The target is a protein adenylyltransferase, or possibly one domain of it: MQLKKIKEILKKHENELREKFGIREIMIFGSTVRGEATEKSDVDILAEFEKDISLLDLVKAELYISRLLGIKVDLIPKEDLREELKDRILREAVPI

The starting binder is a 119-residue nanobody: EVQLVESGGGLVQAGGSLRLFCAASGFTVSNYDLAWLRQAPGKRREWVALIDSDGEILYAKSVKDRFTISRDNAKNTVSLQMNSLKPEDTAIYFCAKGRRRASLGGLSWGQGTQVTVSS

Co-folded model of the target and the binder:
Amino acid sequence: MQLKKIKEILKKHENELREKFGIREIMIFGSTVRGEATEKSDVDILAEFEKDISLLDLVKAELYISRLLGIKVDLIPKEDLREELKDRILREAVPI
Amino acid sequence: EVQLVESGGGLVQAGGSLRLFCAASGFTVSNYDLAWLRQAPGKRREWVALIDSDGEILYAKSVKDRFTISRDNAKNTVSLQMNSLKPEDTAIYFCAKGRRRASLGGLSWGQGTQVTVSS
Repeated sequence: MQLKKIKEILKKHENELREKFGIREIMIFGSTVRGEATEKSDVDILAEFEKDISLLDLVKAELYISRLLGIKVDLIPKEDLREELKDRILREAVPI
Repeated sequence: EVQLVESGGGLVQAGGSLRLFCAASGFTVSNYDLAWLRQAPGKRREWVALIDSDGEILYAKSVKDRFTISRDNAKNTVSLQMNSLKPEDTAIYFCAKGRRRASLGGLSWGQGTQVTVSS
């Protein structure tokens, strides 16, 4: 799935994601943004949450977004981003 | 100090069973969401089973009806009963503690326990 399509779908559901899961900000990164994704690639999504989110709720959000896109999603809270990867990922990440 | 120690892994034939244990210290297991995750060589870590502080349980589709997560509040442990094991279940299994935002900034999980399923 192309980056433009992913952004369109996520933007369309932005209010729903905020209401259901407290997602304040959504960015796409990884192979999808670099144009290196295959049809079997996961979509890497970086999210900022308005409040604490439980591990169960994080997994529920990931599954919900995967269903919206029809693709396996790897949903990462911004605060969980490993320090050694932080600069690279934040430079390439694209807001929806 | 939060610590999670996984045990119970080993070598088992396809179709067999194993029970994994996670001993927790530094926190009370009933107050937190807990999960089992697994990672096969060369693959991303994937979640397997989750139990929240209210006792709600969620399983990955690939293990549903074969695996059972449970916790023992008296022993402060979480366990994973794995039945009908398949070679694709071969992985290092990790117990993870999650909670609200502050704890997610440094998710706690143990060193893992190896499960190997031979055909």

The site combines a hydrophobic helical face, formed by target Leu55, Leu56, Val59 and Leu63, with charged surroundings. Binder Trp47 and Leu50 rest on that face, while binder Asp33 hydrogen-bonds to the backbone of target Leu55 and Leu56. Salt bridges link binder Glu56 to target Lys60, and binder Arg44 to target Asp42, Asp44 and Asp74.

Numbering is sequential along each chain and follows no antibody scheme; every replacement is in the binder. None of these binders has been made or assayed, so all structures and effects on binding are predictions.

The first variant, Glu56Ile/Arg99Leu/Arg100Ala/Gly105Lys, is predicted to be harmful, and the starting design stays the current lead. The model cannot place it reliably. Losing the glutamate that pairs with target Lys60 may contribute, as may losing the arginine beside target Asp52, but the effects cannot be separated.

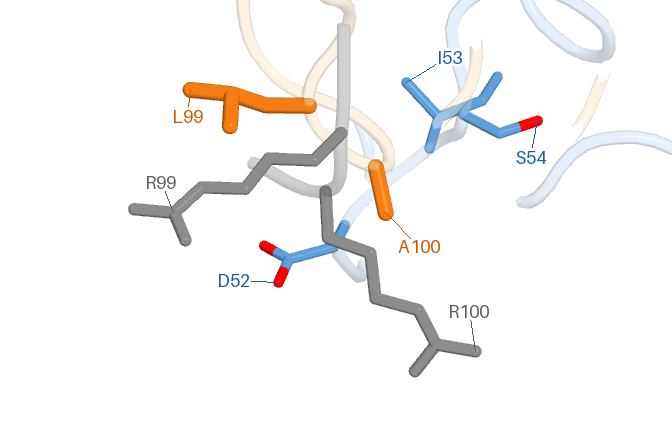
Arg100Ala and Arg99Leu are overlaid on the earlier pose near target Asp52, Ile53 and Ser54, with old side chains gray, new ones orange and target residues blue. Only one of the repeated predictions is pictured each time, with dashes for its possible hydrogen bonds; only those that persist from model to model count as bonds in the text.

Leu34Thr/Asp52Ser/Arg100Asn/Leu104Tyr comes out ahead in the prediction and becomes the current lead. Binder Ser52 lies against target Leu56 as the aspartate did, while Thr34, Asn100 and Tyr104 have no consistent partner in this model. Binder Leu58 gains contact with target Val59, but binder Arg44 loses its bridge to target Asp42. These contacts do not clearly explain the gain.

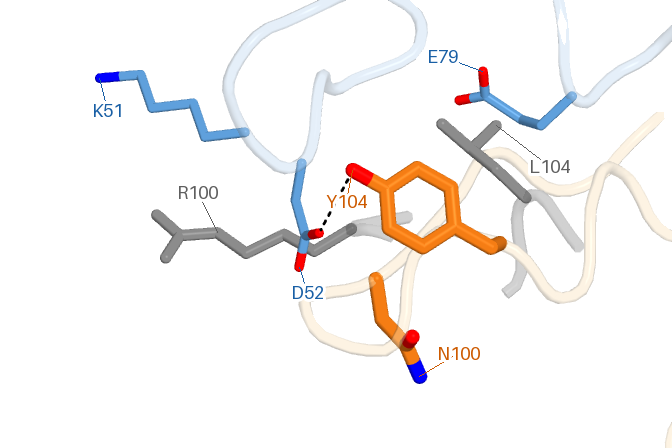
Leu104Tyr and Arg100Asn appear near target Lys51, Asp52 and Glu79, with the old binder overlaid on the new pose.

Gly106Ser is predicted to be beneficial and is carried forward. The glycine had no regular contact, and the serine only grazes target Arg82. However, the binder shifts, bringing its Arg99 against target Ile53 and Leu55, with a hydrogen bond to the Ile53 backbone. Serine is less flexible than glycine, so it may act indirectly by favoring a different shape of the CDR3 loop.

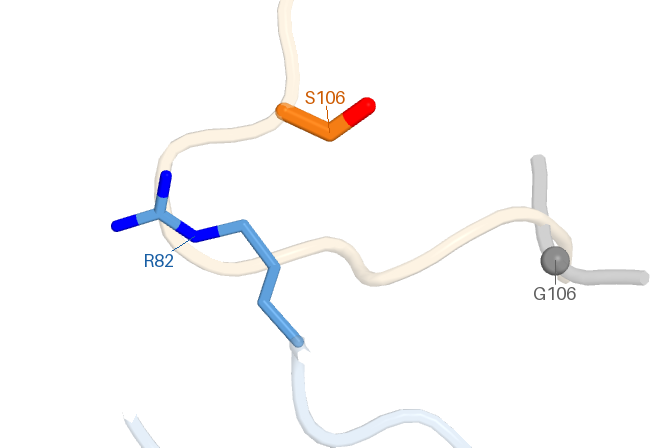
Gly106Ser is shown beside target Arg82, with the old binder overlaid on the new pose.

With Leu50Ile/Asp54Ser/Arg101His/Ala102Thr, predicted affinity is higher, making this the current lead. In CDR3, Arg101 had no stable contact in the preceding design, whereas His101 nestles against target Leu55, Leu58 and Val59 and hydrogen-bonds to target Glu62. A flat ring with polar nitrogens suits such a boundary between hydrophobic and charged surface.

Binder Thr102 also reaches target Asp74, and Ile50 in CDR2 adds target Leu55 to its neighbors, while binder Ser54 stays off the interface. No single replacement can claim the gain.

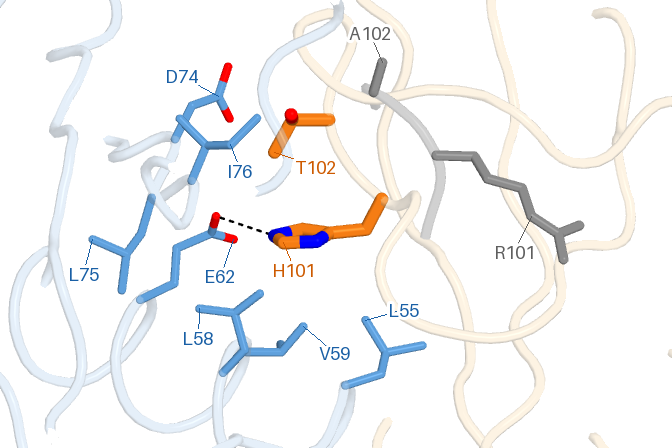
Arg101His and Ala102Thr are shown near target Leu55, Leu58, Val59, Glu62 and Asp74, with the old binder overlaid on the new pose.

Asp33Gly/Ile50Val/Asn100Ser/Ser103Arg is predicted to be strongly deleterious and is dropped. Glycine in CDR1 cannot reproduce the aspartate's hydrogen bonds to the backbone of target Leu55 and Leu56, and the shorter Val50 no longer reaches target Val59. Both losses plausibly loosen the hold on the helix, even though Ser100 now meets target Asp80.

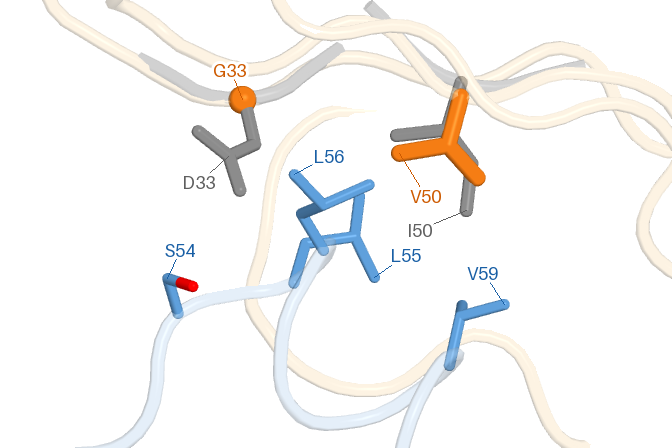
Ile50Val and Asp33Gly are shown with target Ser54, Leu55, Leu56 and Val59.

Tyr104Leu, which restores the starting residue, is predicted to destabilize the complex greatly and is not kept. In the current lead, binder Tyr104 has come to lie against target Phe29, Asp44, Ile76 and Ile89, hydrogen-bonding to Asp44 and, backbone to backbone, to target Arg82. Leucine merely brushes target Asp80, and as the pose moves, binder Arg99 lets go of target Ile53.

This pocket appears to suit an aromatic ring with a polar tip. Tyrosine had no partner when it was introduced, so a residue's role is worth rechecking as its neighbors change.

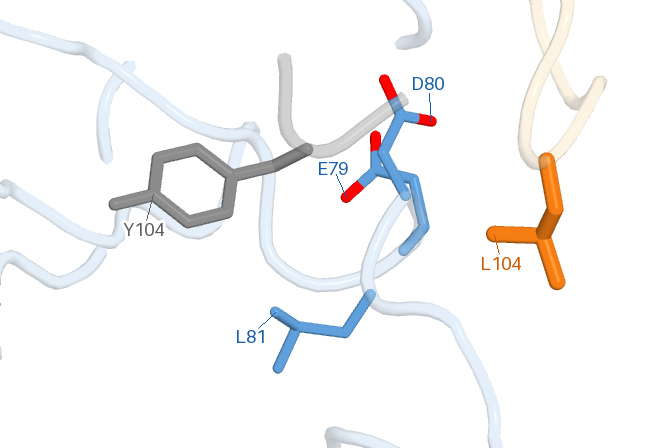
Tyr104Leu appears near target Glu79, Asp80 and Leu81, with the old binder overlaid on the new pose.

Ile50Leu/Ile57Leu/His101Arg/Tyr104Glu falls far behind the current lead in the prediction. Binder Leu50 keeps the isoleucine's contacts and position 57 remains uninvolved, which points toward CDR3. In the shifted pose, Arg101 leaves the hydrophobic face and Glu104 finds no partner. A carboxylate is probably a poor match for a largely nonpolar pocket bordered by target Asp44.

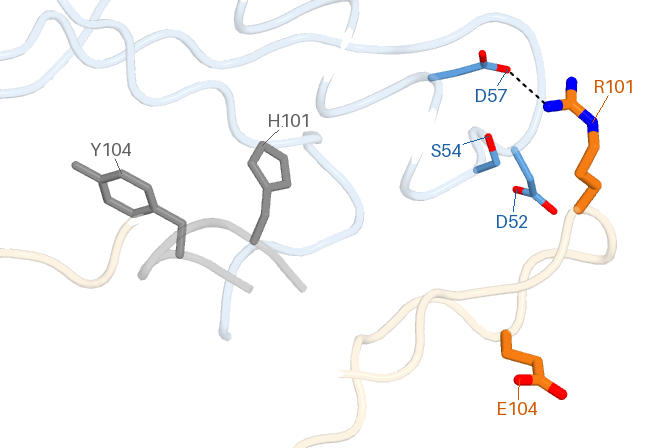
Tyr104Glu and His101Arg appear with target Asp52, Ser54 and Asp57, with the old binder overlaid on the new pose.

For Ala35Arg/Glu56Tyr/Gly98His/Gly105Ser, predicted affinity is much lower, and the current lead stands. Binder Tyr56 still touches target Leu56 but gives up the salt bridge to target Lys60. Arg35 presses on target Leu55, which alanine only skimmed, and binder Asp33 loses its hydrogen bond to that residue. Added bulk may be disturbing a close fit.

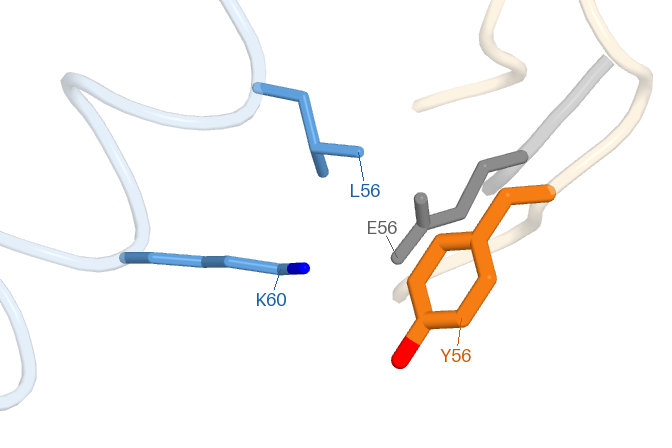
Glu56Tyr is shown with target Leu56 and Lys60.

Asp33Asn/His101Ile/Tyr104Ser/Gly105Gln is predicted to be very harmful and is discarded. No dependable pose emerges, so its contacts are unknown. It alters the residues bonded to the target's helix backbone, Glu62, Asp44 and Arg82 all at once, which may leave too little to orient the binder.

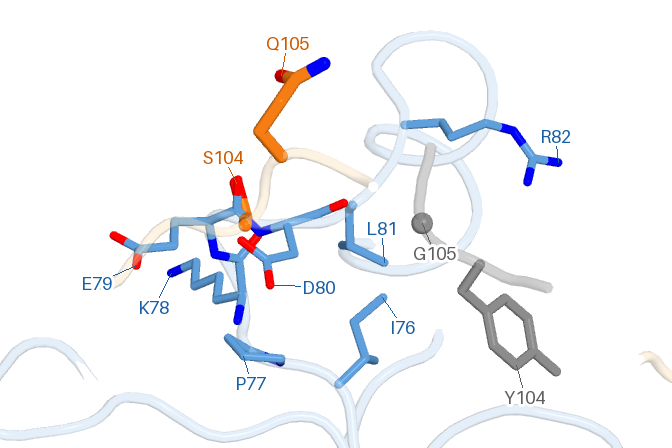
Tyr104Ser and Gly105Gln are overlaid on the earlier pose beside target Ile76 through Arg82.

His101Met is predicted to be deleterious, so histidine stays. Methionine preserves contact with target Leu55 and Val59 but loses target Leu58 and the hydrogen bond to target Glu62. This isolated change suggests that hydrophobicity alone cannot match the ring's combination of shape and polarity.

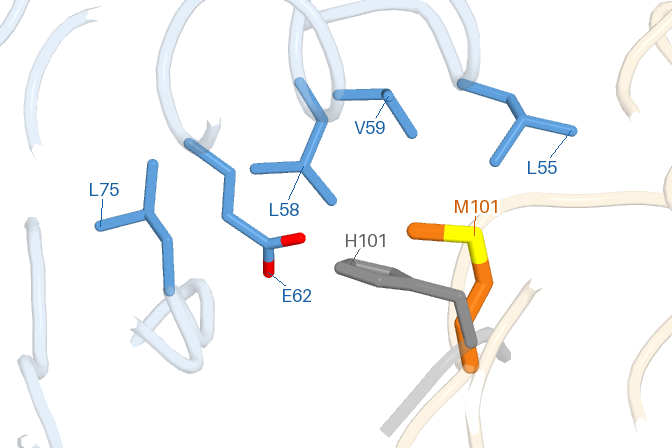
His101Met is shown among target Leu55, Leu58, Val59, Glu62 and Leu75.

Ile50Tyr lowers predicted affinity sharply and is set aside. Isoleucine fits against target Leu55, Leu56 and Val59, whereas the tyrosine variant cannot be positioned with confidence. A likely reading is that this space accepts an aliphatic side chain but has no room for a large ring.

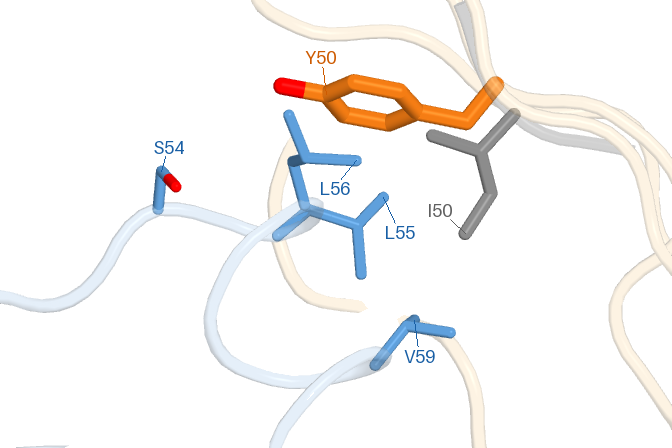
Ile50Tyr is shown with target Ser54, Leu55, Leu56 and Val59.

Gly105Trp comes out far behind in the prediction, and glycine is retained. Tryptophan leans on target Ile76 and Asp80, but the glycine's backbone hydrogen bond to target Arg82 disappears. The binder moves, and its His101 and Thr102 bond to the backbone of target Ile53 in place of Arg99. The new contacts apparently do not repay the disruption of the loop.

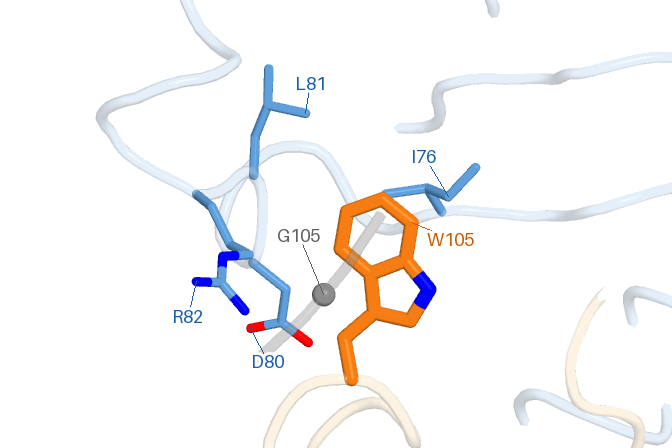
Gly105Trp is shown with target Ile76, Asp80, Leu81 and Arg82.

Asp33Glu/Ser52His/Asn100Phe/Ser103Lys is predicted to destabilize the complex and is not adopted. Binder Glu33 preserves the bonds to the helix backbone, His52 still meets target Leu56, and Phe100 gains target Leu55. Lys103 trades a backbone bond to target Arg82 for salt bridges to target Asp44 and Asp74, but binder Arg44 loses those same partners. The lysine may simply compete for charges that were already paired.

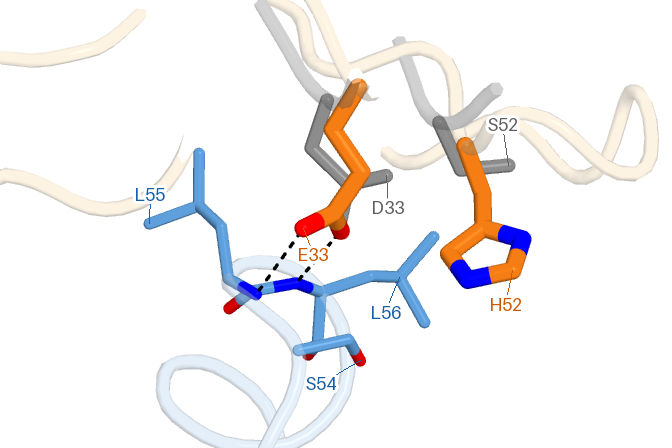
Asp33Glu and Ser52His are shown with target Ser54, Leu55 and Leu56.

Ser103Gly is predicted to be harmful, leaving the current lead unchanged. Both residues hydrogen-bond through their backbone to target Arg82, so the contacts do not account for the difference. Glycine might make the loop more costly to hold in place.

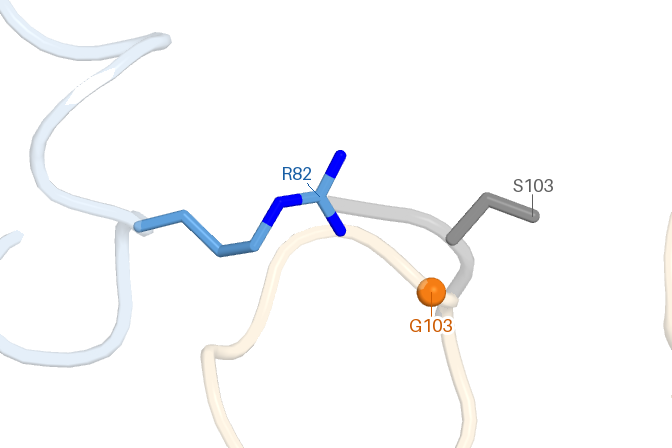
Ser103Gly is shown beside target Arg82.

With Asp33Gly/Ile50Phe/Glu56Asp/Ser106Thr, predicted affinity is far lower, and the variant is dropped. It has no trustworthy pose to inspect. Removing the carboxylate at binder position 33, crowding the helix with Phe50 and shortening the side chain that reaches target Lys60 could each contribute.

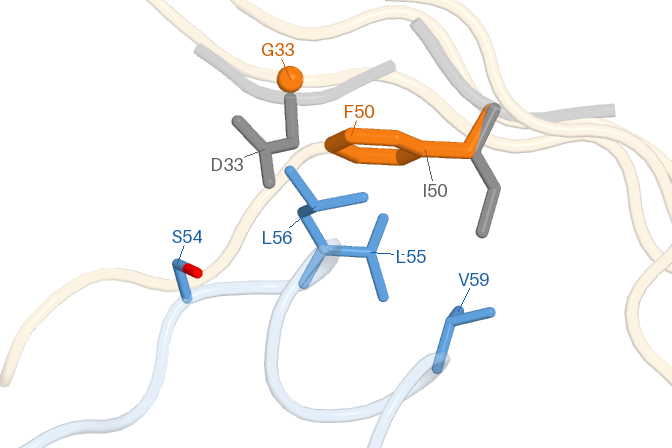
Ile50Phe and Asp33Gly are shown with target Ser54, Leu55, Leu56 and Val59.

Glu56Leu/Ser103Glu/Tyr104Val/Ser106Trp is predicted to be highly deleterious and is not carried forward. Its placement on the target is uncertain. Valine lacks the reach and hydroxyl of binder Tyr104, leucine cannot pair with target Lys60, and Glu103 may be repelled by the target's nearby aspartates.

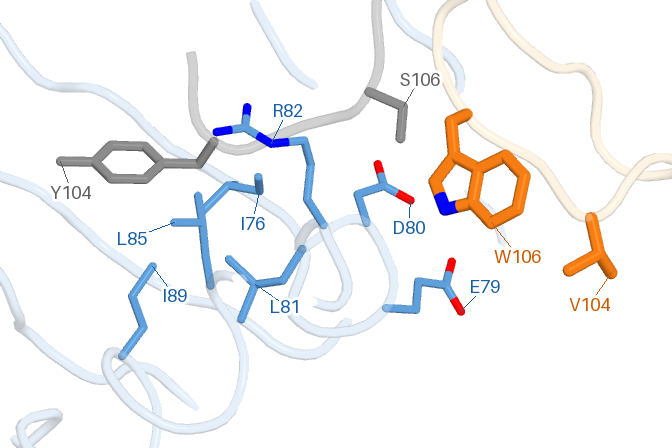
Tyr104Val and Ser106Trp are overlaid on the earlier pose near target Ile76, Asp80, Arg82, Leu85 and Ile89.

Ala35Tyr/His101Val/Thr102Tyr/Tyr104Asp lands far behind the current lead in the prediction. The model settles on no convincing arrangement. The variant removes the rings that bond to target Glu62 and Asp44 and puts large ones where small residues sat, so both lost contacts and crowding are plausible causes.

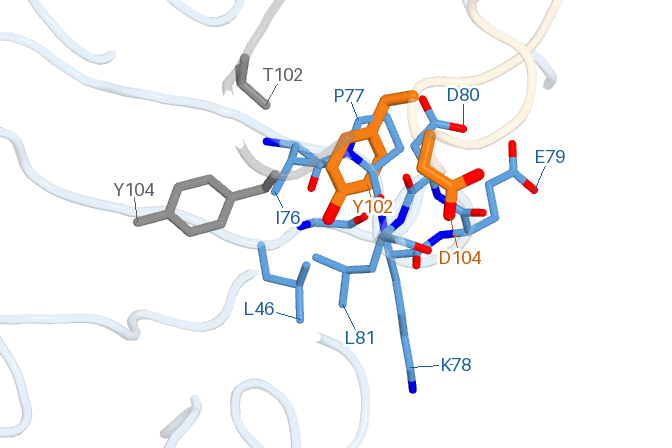
Thr102Tyr and Tyr104Asp are overlaid on the earlier pose near target Leu46, Ala47 and Ile76 through Leu81.

The best design overall combines Leu34Thr/Asp52Ser/Arg100Asn/Leu104Tyr, Gly106Ser and Leu50Ile/Asp54Ser/Arg101His/Ala102Thr. It comes out far ahead of the start in the prediction, with a confidently modelled interface.

Its sequence is: EVQLVESGGGLVQAGGSLRLFCAASGFTVSNYDTAWLRQAPGKRREWVAIISSSGEILYAKSVKDRFTISRDNAKNTVSLQMNSLKPEDTAIYFCAKGRNHTSYGSLSWGQGTQVTVSS

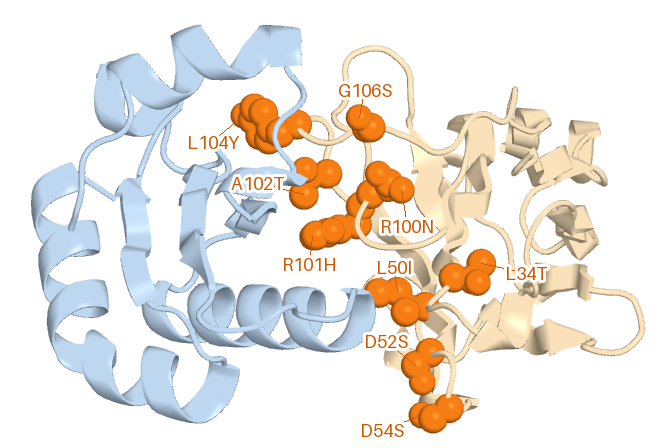
The whole final complex shows the target in pale blue and the binder in pale orange, with side chains that differ from the start as orange spheres.

Along the target's hydrophobic helix, the predictions favor a medium-sized aliphatic residue such as isoleucine at binder position 50, supported by binder Trp47 and Leu58. They prefer histidine to methionine at 101, where the ring both covers the helix and bonds to target Glu62. The best model also keeps binder Asp33 on the helix backbone, Glu56 opposite target Lys60 and Arg44 at the target's aspartate cluster, although no variant isolates their contributions.

In CDR3, the predictions favor tyrosine at 104 for the pocket lined by target Phe29, Asp44, Ile76 and Ile89. Its neighbors do best small: Ser103 and Gly105 offer their backbone to target Arg82, and Ser106 appears to help bring binder Arg99 onto target Ile53. The predictions argue against large aromatic residues at binder positions 50 and 105, glycine at 103 and removal of the ring at 104, and more tentatively against new charges that compete for existing salt bridges.